# Substitutions in a minibinder against a bacterial HAD family hydrolase

The target is a bacterial HAD family hydrolase.

Target sequence: MTQFHCDAILFDLDGVLVDSTALIEHHWNLWAKRHGLNLQEILAISHGRRSIDTIQMIAPFLSAESEARLLEDAEEKDTEGLVALPGVARLLNTLDPQRWAVVTSGTPNIATNRLRATGLPLPAILVTAHDVTHGKPDPEGYLKAANLLGIPAHKCLVIEDAPAGIQAAHAAHMQAIAVSTTHAPEALQVAEACIPSLEALNISKSSASTIMITLTEHCGSSKY

Starting binder sequence: MFKNLSPEEEELYEEFSRMPYEKQKAFLKEALGLDDFPEFFEKLDNSPAFRKAFRKAMKKELK

The two are predicted to dock like this:
């Protein structure tokens, strides 16, 4: 049985807490059509990254700042039909508010609107695109979250759905559990474990400062 | 988890980890000559000479 110990859990938002992947891909599709760009090439690198970083990589001939702002303004208003992913609400309500944070490549308004629309608690510590100079896969966001929580980086555990985010966690000296909501498990193999949903996490305290996480299911498991 | 830190080095690292993020970055660059955190973490665990430099630099920082 796979177990992890940490003093805090750092969550990605989209595709981990909130079922926003299709909504995000919809907005990239609209943007791609507007510019005559290939959607699949965008989506191959976009998940986990800030919009501005993706645009700089895909379309360096455009003003990444202006284009990201237009995309983010549209996304900010679009929350219809969003729900929390399975197991998330129970997990967050179980955790000590001082022992978890959210680190997102989205803006503050996008993140707070999505958390509110899905009925999830707002984290005490929320690190967004506006709080970092360098987005995922750079470790800045995860290191800042750990610092604001007052917990050493190596005692934090990251939960992520995208390769760029797993890379950010590892660059921050943190272990990562991948959730296969956005990418096939094959793309997530560098993570310390892969689970199909947060329902697979059993949380307990092994001491006053330490959280024990037991995995009840892994990616590729058959249910019969 | 670091595998090779002494108790004193663990205590100094915990002091470092409590510094504001921007101060951590400045310390790495100015005191240790490093531009990124992955290299810092790797050297801290795997280089006795670097651990010695880290101890000296952190003790000076904490004055």
């Amino acid at each position: 049985m796979t177990q992890f110990h940490c003093d805090a859990i750092l969550f990605d938002l989209d595709g981990v807490l909130v079922d926003s992947t299709a909504l995000i891909e919809h907005h990239w599709n609209l943007w791609a059509k507007r510019h005559g760009l290939n959607l699949q090439e965008i989506l191959a690198i976009s998940h986990g990254r800030r919009s501005i970083d993706t645009i700089q990589m895909i379309a360096p001939f455009l003003s990444a700042e202006s284009e990201a702002r237009l995309l983010e303004d549209a996304e900010e208003k679009d929350t219809e039909g969003l729900v929390a992913l399975p197991g998330v609400a129970r997990l967050l309500n179980t955790l000590d508010p001082q022992r978890w944070a959210v680190v997102t490549s989205g803006t503050p308004n996008i993140a707070t609107n999505r958390l509110r629309a899905t009925g999830l608690p707002l984290p005490a510590i929320l690190v967004t695109a506006h709080d970092v100079t360098h987005g995922k896969p750079d470790p800045e966001g995860y290191l800042k979250a750990a610092n604001l929580l007052g917990i050493p980086a190596h005692k934090c555990l990251v939960i992520e759905d995208a390769p760029a985010g797993i890379q950010a966690a590892h660059a921050a000296h943190m272990q990562a559990i991948a959730v296969s909501t956005t990418h096939a498990p094959e793309a997530l193999q560098v993570a310390e474990a892969c689970i199909p949903s947060l329902e697979a996490l059993n949380i307990s305290k092994s001491s006053a400062s330490t959280i024990m996480i037991t995995l009840t299911e892994h990616c590729g498991s058959s249910k019969y | 988890m670091f595998k090779n830190l002494s108790p004193e080095e663990e205590e100094l690292y915990e002091e470092f980890s409590r510094m504001p993020y921007e101060k951590q970055k400045a310390f790495l660059k100015e005191a240790l000559g490093l531009d990124d955190f992955p290299e810092f973490f790797e050297k801290l665990d795997n280089s006795p000479a670097f651990r010695k430099a880290f101890r000296k630099a952190m003790k000076k920082e904490l004055k």

All structures and binding changes here are computational predictions, and none has been checked by experiment.

## Met58Leu

Met58, in the binder's fourth helix, has no lasting contact with the target. Swapping it for leucine is predicted to improve binding, and this candidate becomes the working design. Leu58 makes no steady contact either, so the interface doesn't explain the gain.

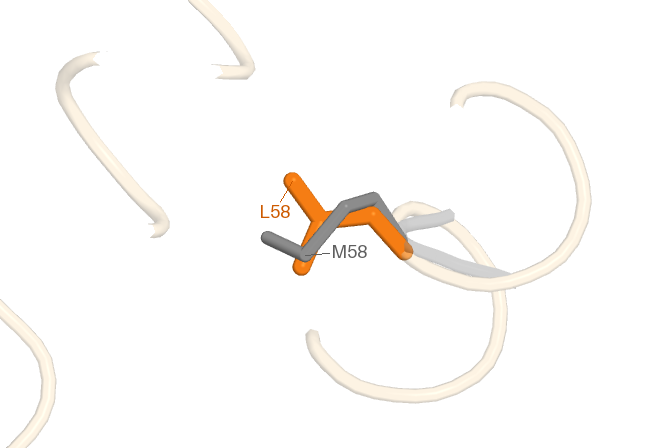
Met58Leu, with the old side chain gray and the new one orange; target residues, blue in close-ups, are too distant to appear. Here and below, any dashes link polar atoms that lie close in one sampled model; a bond that most other predictions lack is treated as absent in the text.

## Met19Leu and Pro38Phe

The binder's loop residue Met19 makes a backbone hydrogen bond to target Asn147, while Pro38 in helix 3 rests against target Ala171. Predicted binding is much weaker with this pair, which is dropped. No reliable binding position emerges. Phenylalanine may not fit where the compact proline does, though either substitution could be responsible.

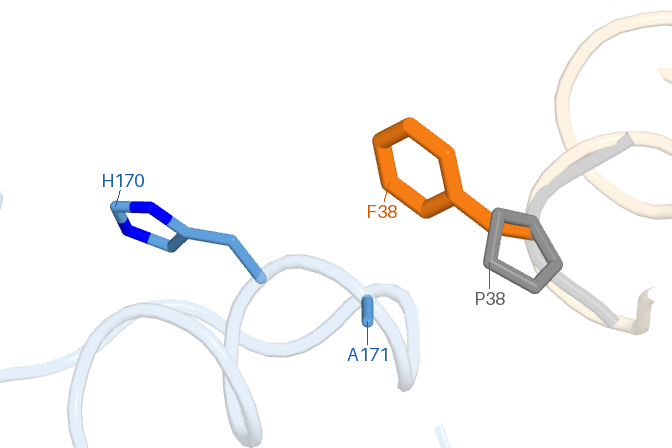
Pro38Phe overlaid on the earlier pose, beside target His170 and Ala171.

## Lys52Glu and Ala53Lys

Neither of these neighbors in binder helix 4 touches the target consistently. Together the substitutions are predicted to boost binding greatly, and both join the working design. The new residues also lack steady contacts. Rearranging the charges might stabilize the helix, but that is a guess.

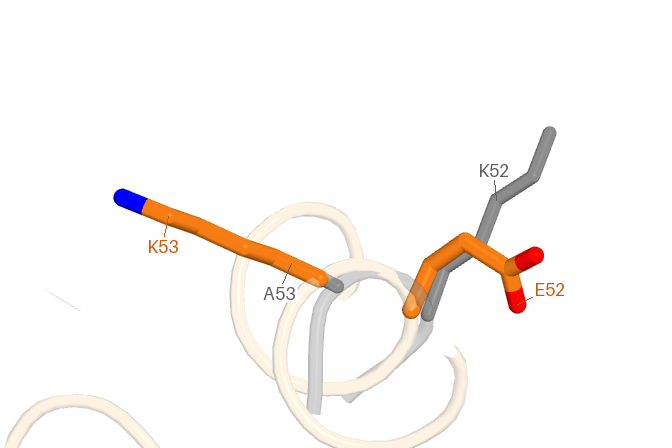
Lys52Glu and Ala53Lys, with no target residue near enough to draw.

## Phe2Met and Pro38Gly

Phe2, in the binder's N-terminal loop, lies against target His154 and His173, and Pro38 now meets target Pro139 as well as Ala171. The candidate is predicted to bind far worse and is set aside. Its placement on the target is uncertain. Methionine lacks an aromatic face for the histidines and glycine loosens the backbone, so both are plausible causes.

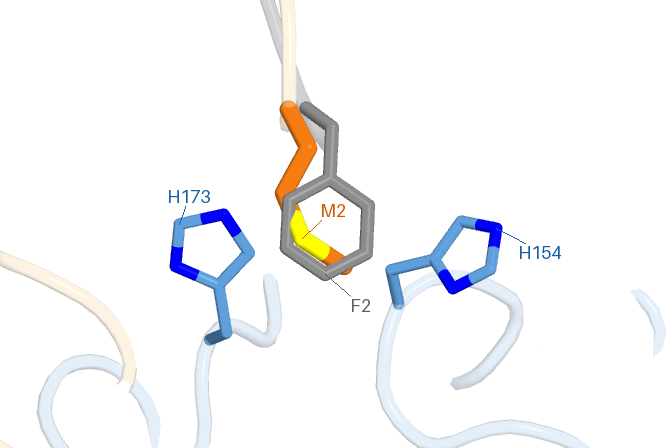
Phe2Met with target His154 and His173.

## Tyr21Ala and Gln24Leu

In binder helix 2, Tyr21 spreads across target Glu140, Leu143, Lys144 and Asn147, with a backbone hydrogen bond to the last. Gln24 only grazes that asparagine. This pair is predicted to be very harmful and is not kept. The complex can't be modelled with confidence, and I suspect alanine leaves too much of the target helix uncovered.

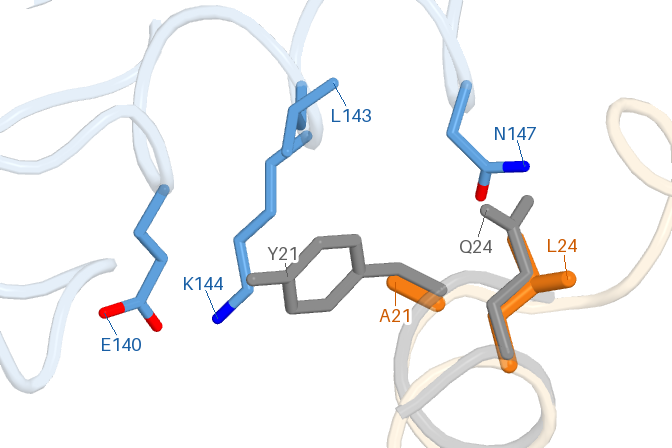
Tyr21Ala and Gln24Leu on the earlier pose, with target Glu140, Leu143, Lys144 and Asn147.

## Tyr13Trp and Phe41Met

Tyr13 in binder helix 1 leans on target His154, and Phe41 in helix 3 nestles among target Leu143, Ala172 and His173. The substitutions are predicted to diminish binding sharply, so the working design stands. The new contacts can't be assigned reliably. Tryptophan could be too bulky, or methionine a poor replacement for a flat ring.

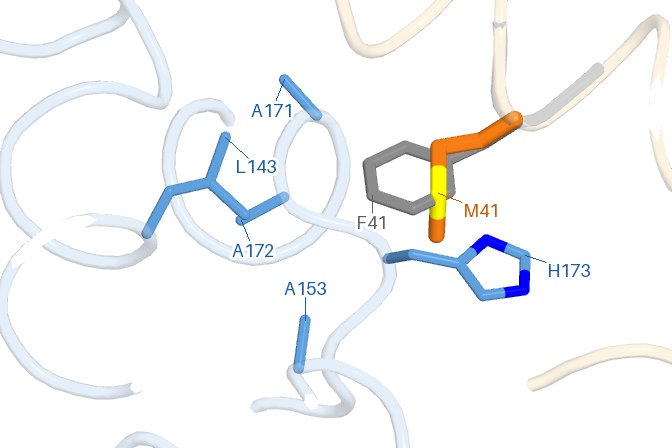
Phe41Met on the earlier pose, near target Leu143, Ala172 and His173.

## Glu22Asp and Phe41Leu

Glu22 in binder helix 2 forms a salt bridge with target Lys144, close to the target's similarly negative Glu140. Phe41 again starts against target Leu143, Ala172 and His173. Predicted binding is far weaker, and neither substitution stays. No convincing complex forms in the model. Charge and hydrophobicity are preserved, which suggests that reach or shape matters at one or both sites.

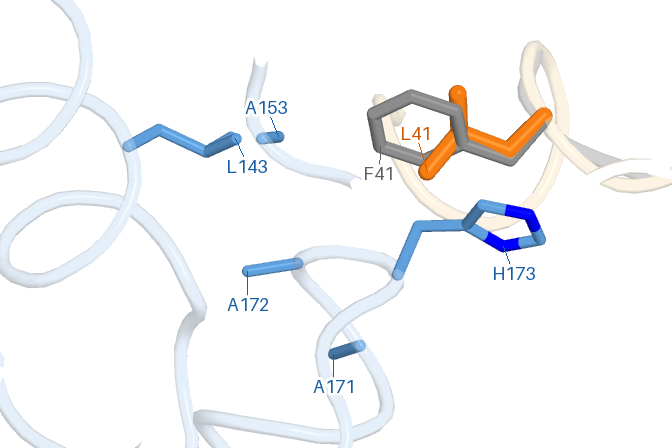
Phe41Leu on the earlier pose, near target Leu143, Ala172 and His173.

## Tyr13Ile and Tyr21Met

This candidate replaces two binder rings: Tyr13 on target His154, and Tyr21 along the target helix from Glu140 to Asn147. It is predicted to bind much worse and is discarded.

Ile13 only brushes target His154. Met21 keeps target Leu143 and Asn147, including the backbone hydrogen bond, but loses Glu140 and Lys144. The salt bridge from binder Glu22 to target Lys144 also disappears. The rings probably supply a breadth of contact that these smaller side chains can't match.

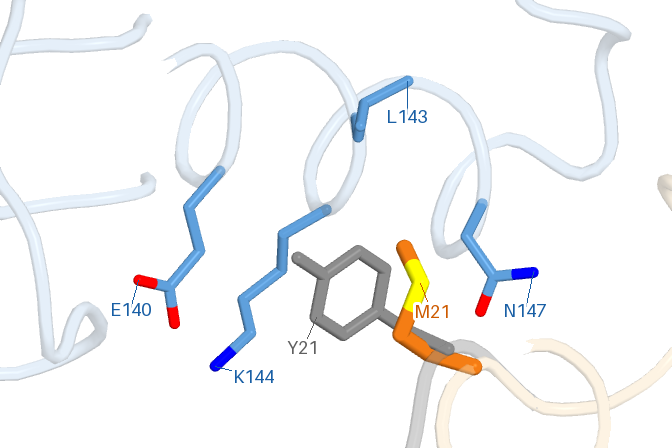
Tyr21Met with target Glu140, Leu143, Lys144 and Asn147.

## Phe2Tyr and Gln24His

Binder Phe2 contacts target His154 and His173, while Gln24 skims target Asn147. The pair is predicted to impair binding severely and is left behind. There is no dependable pose to inspect. Tyrosine's hydroxyl may be hard to accommodate beside the target histidines, but the binder's new His24 could also be at fault.

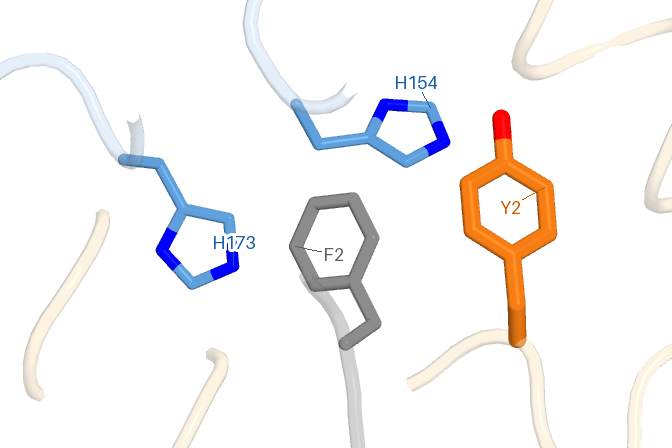
Phe2Tyr on the earlier pose, beside target His154 and His173.

## Glu10Tyr and Glu14Gln

In binder helix 1, Glu10 lies against target His154 and hydrogen bonds to it. Glu14 touches target Pro152 and forms a salt bridge with target Lys155. With both replaced, predicted binding is much weaker, so the glutamates stay. The binder's position becomes uncertain, perhaps because two negative charges are lost beside a loop that presents histidine and lysine.

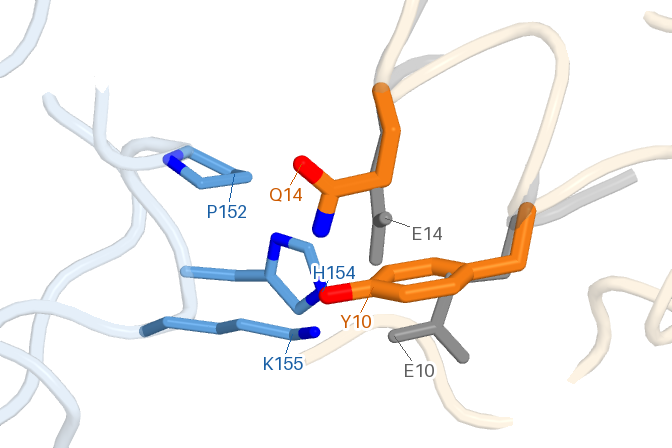
Glu10Tyr and Glu14Gln on the earlier pose, with target Pro152, His154 and Lys155.

## Lys60Glu

This substitution reverses the charge of Lys60, a residue in binder helix 4 with no regular target partner. It is predicted to be harmless but no real help, and is not carried forward. Glu60 finds no partner either, which probably explains the indifference.

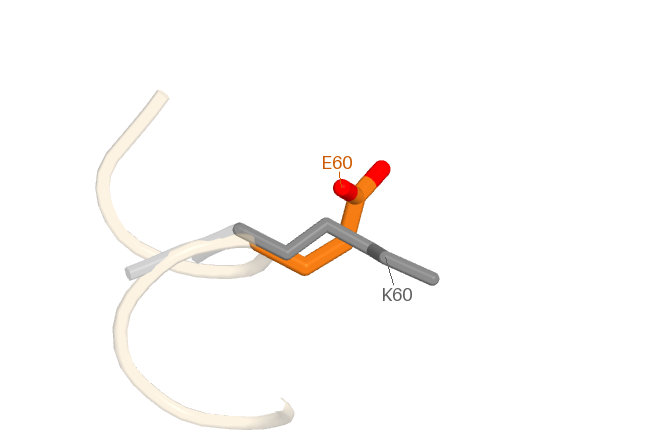
Lys60Glu, with no target residue within drawing range.

## Pro38Asn

Here binder Pro38, which sits against target Pro139 and Ala171, changes alone. Asparagine is predicted to diminish binding greatly, so proline remains. The model gives no trustworthy arrangement. A small, rigid, nonpolar ring seems to suit this spot, a reading that also fits the phenylalanine and glycine candidates.

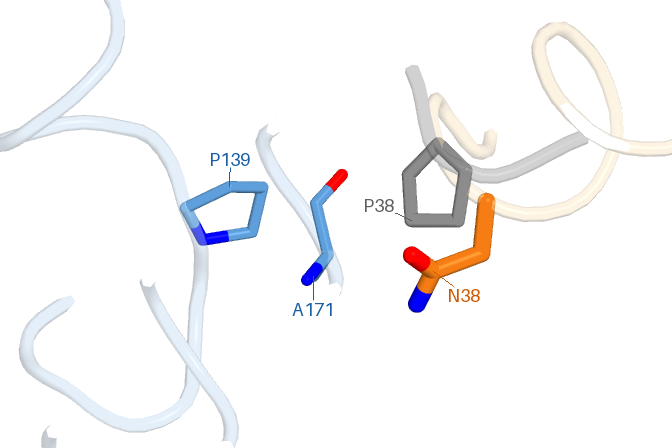
Pro38Asn with target Pro139 and Ala171.

## Glu14Ile

Binder Glu14, the partner of target Pro152 and Lys155, becomes a branched hydrophobic residue. The candidate is predicted to bind far worse and is dropped. Its contacts can't be placed with confidence. Loss of the salt bridge is the likely cause, since neither isoleucine nor the earlier glutamine carries a charge.

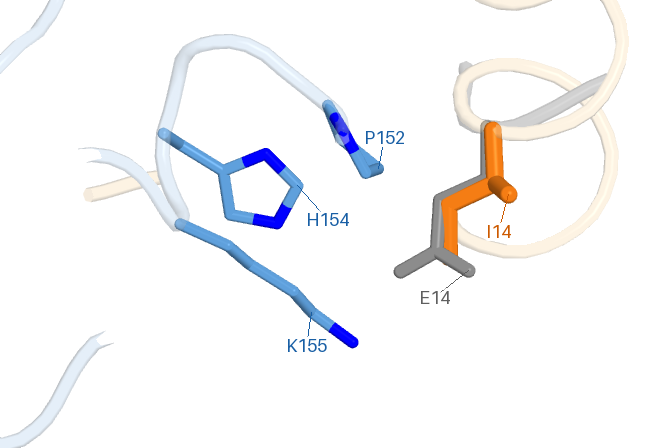
Glu14Ile with target Pro152, His154 and Lys155.

## Glu10Asp

Binder Glu10, hydrogen bonded to target His154, loses one methylene and keeps its charge. That is predicted to be very harmful, and the working design is unchanged. Asp10 lacks the hydrogen bond and scarcely reaches the histidine. Apparently the carboxylate needs glutamate's length to get into position.

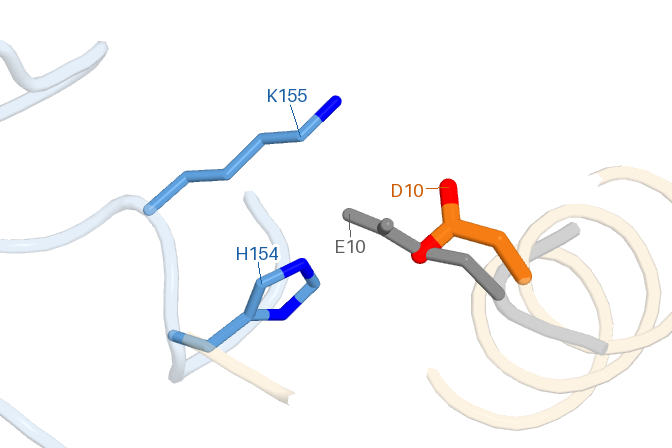
Glu10Asp with target His154 and Lys155.

## Ser6Thr and Lys25Ala

Ser6 sits in a binder loop and Lys25 in helix 2, both without persistent target contacts. The pair is predicted to be helpful and enters the working design. Thr6 and Ala25 gain no steady contacts, so the reason is unclear, and neither can be credited alone.

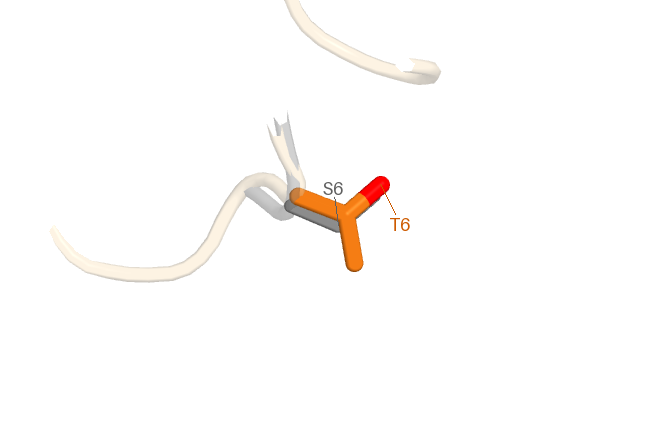
Ser6Thr, with no target residue close enough to show.

## Phe2Leu and Phe37Tyr

Binder Phe2 rests on target His154 and His173, and Phe37 in helix 3 touches target Leu143. Predicted binding is far weaker, so both phenylalanines are retained. The bound arrangement is unresolved. Leucine may cover the histidines poorly, or the added hydroxyl may be unwelcome at a nonpolar contact.

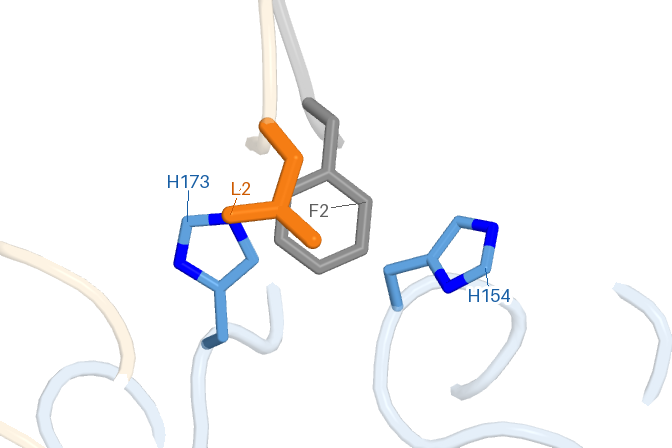
Phe2Leu with target His154 and His173.

## Met1Gln and Tyr21Gly

Met1, at the binder's N-terminus, makes a backbone hydrogen bond to target His173. Tyr21 covers target Glu140, Leu143 and Lys144 and has its backbone bond to Asn147. These substitutions are predicted to impair binding heavily and are not adopted. No credible pose results. Glycine is the likelier culprit because it removes the ring and tends to destabilize helices, though it isn't tested alone.

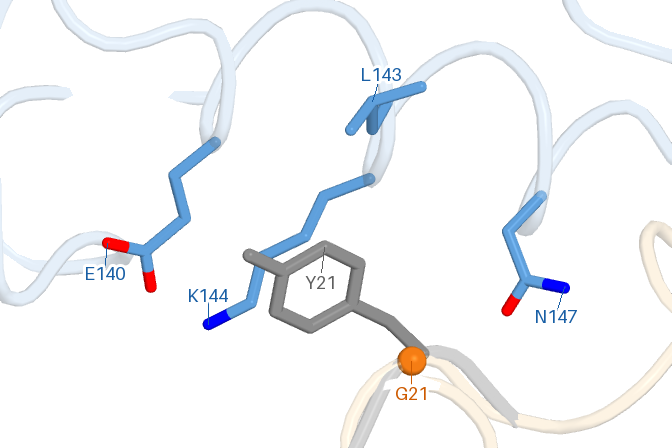
Tyr21Gly on the earlier pose, with target Glu140, Leu143, Lys144 and Asn147.

## The final design and what the predictions favor

The best design carries Ser6Thr, Lys25Ala, Lys52Glu, Ala53Lys and Met58Leu. It is predicted to bind far better than the start, with a confidently modelled interface.

Final sequence: MFKNLTPEEEELYEEFSRMPYEKQAAFLKEALGLDDFPEFFEKLDNSPAFREKFRKALKKELK

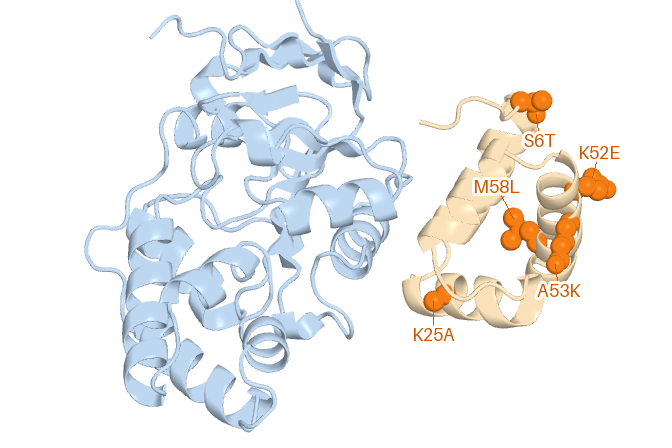
The final complex, with the target pale blue, the binder pale orange and the substituted side chains as orange spheres.

Around the target's Pro152 to Lys155 loop, the predictions favor long acidic side chains: binder Glu10 to hydrogen bond with target His154, and binder Glu14 to pair with target Lys155. Beside target Ala171 they favor the binder's compact Pro38. Single substitutions support all three preferences.

Elsewhere they favor keeping the binder's aromatic rings: Phe2 on target His154 and His173, Tyr13 on target His154, Tyr21 across target Glu140, Leu143 and Lys144, and Phe37 and Phe41 around target Leu143. That evidence comes from paired substitutions, so it is less certain for each position. Binder Glu22 adds a salt bridge to target Lys144, and backbone hydrogen bonds to target Asn147 and His173 complete the interface.

The predictions argue against shortening or neutralizing the interface glutamates, replacing the proline, or altering the rings, even conservatively. Every predicted gain comes from positions without steady target contact, mostly in helix 4, so those are the places to try first.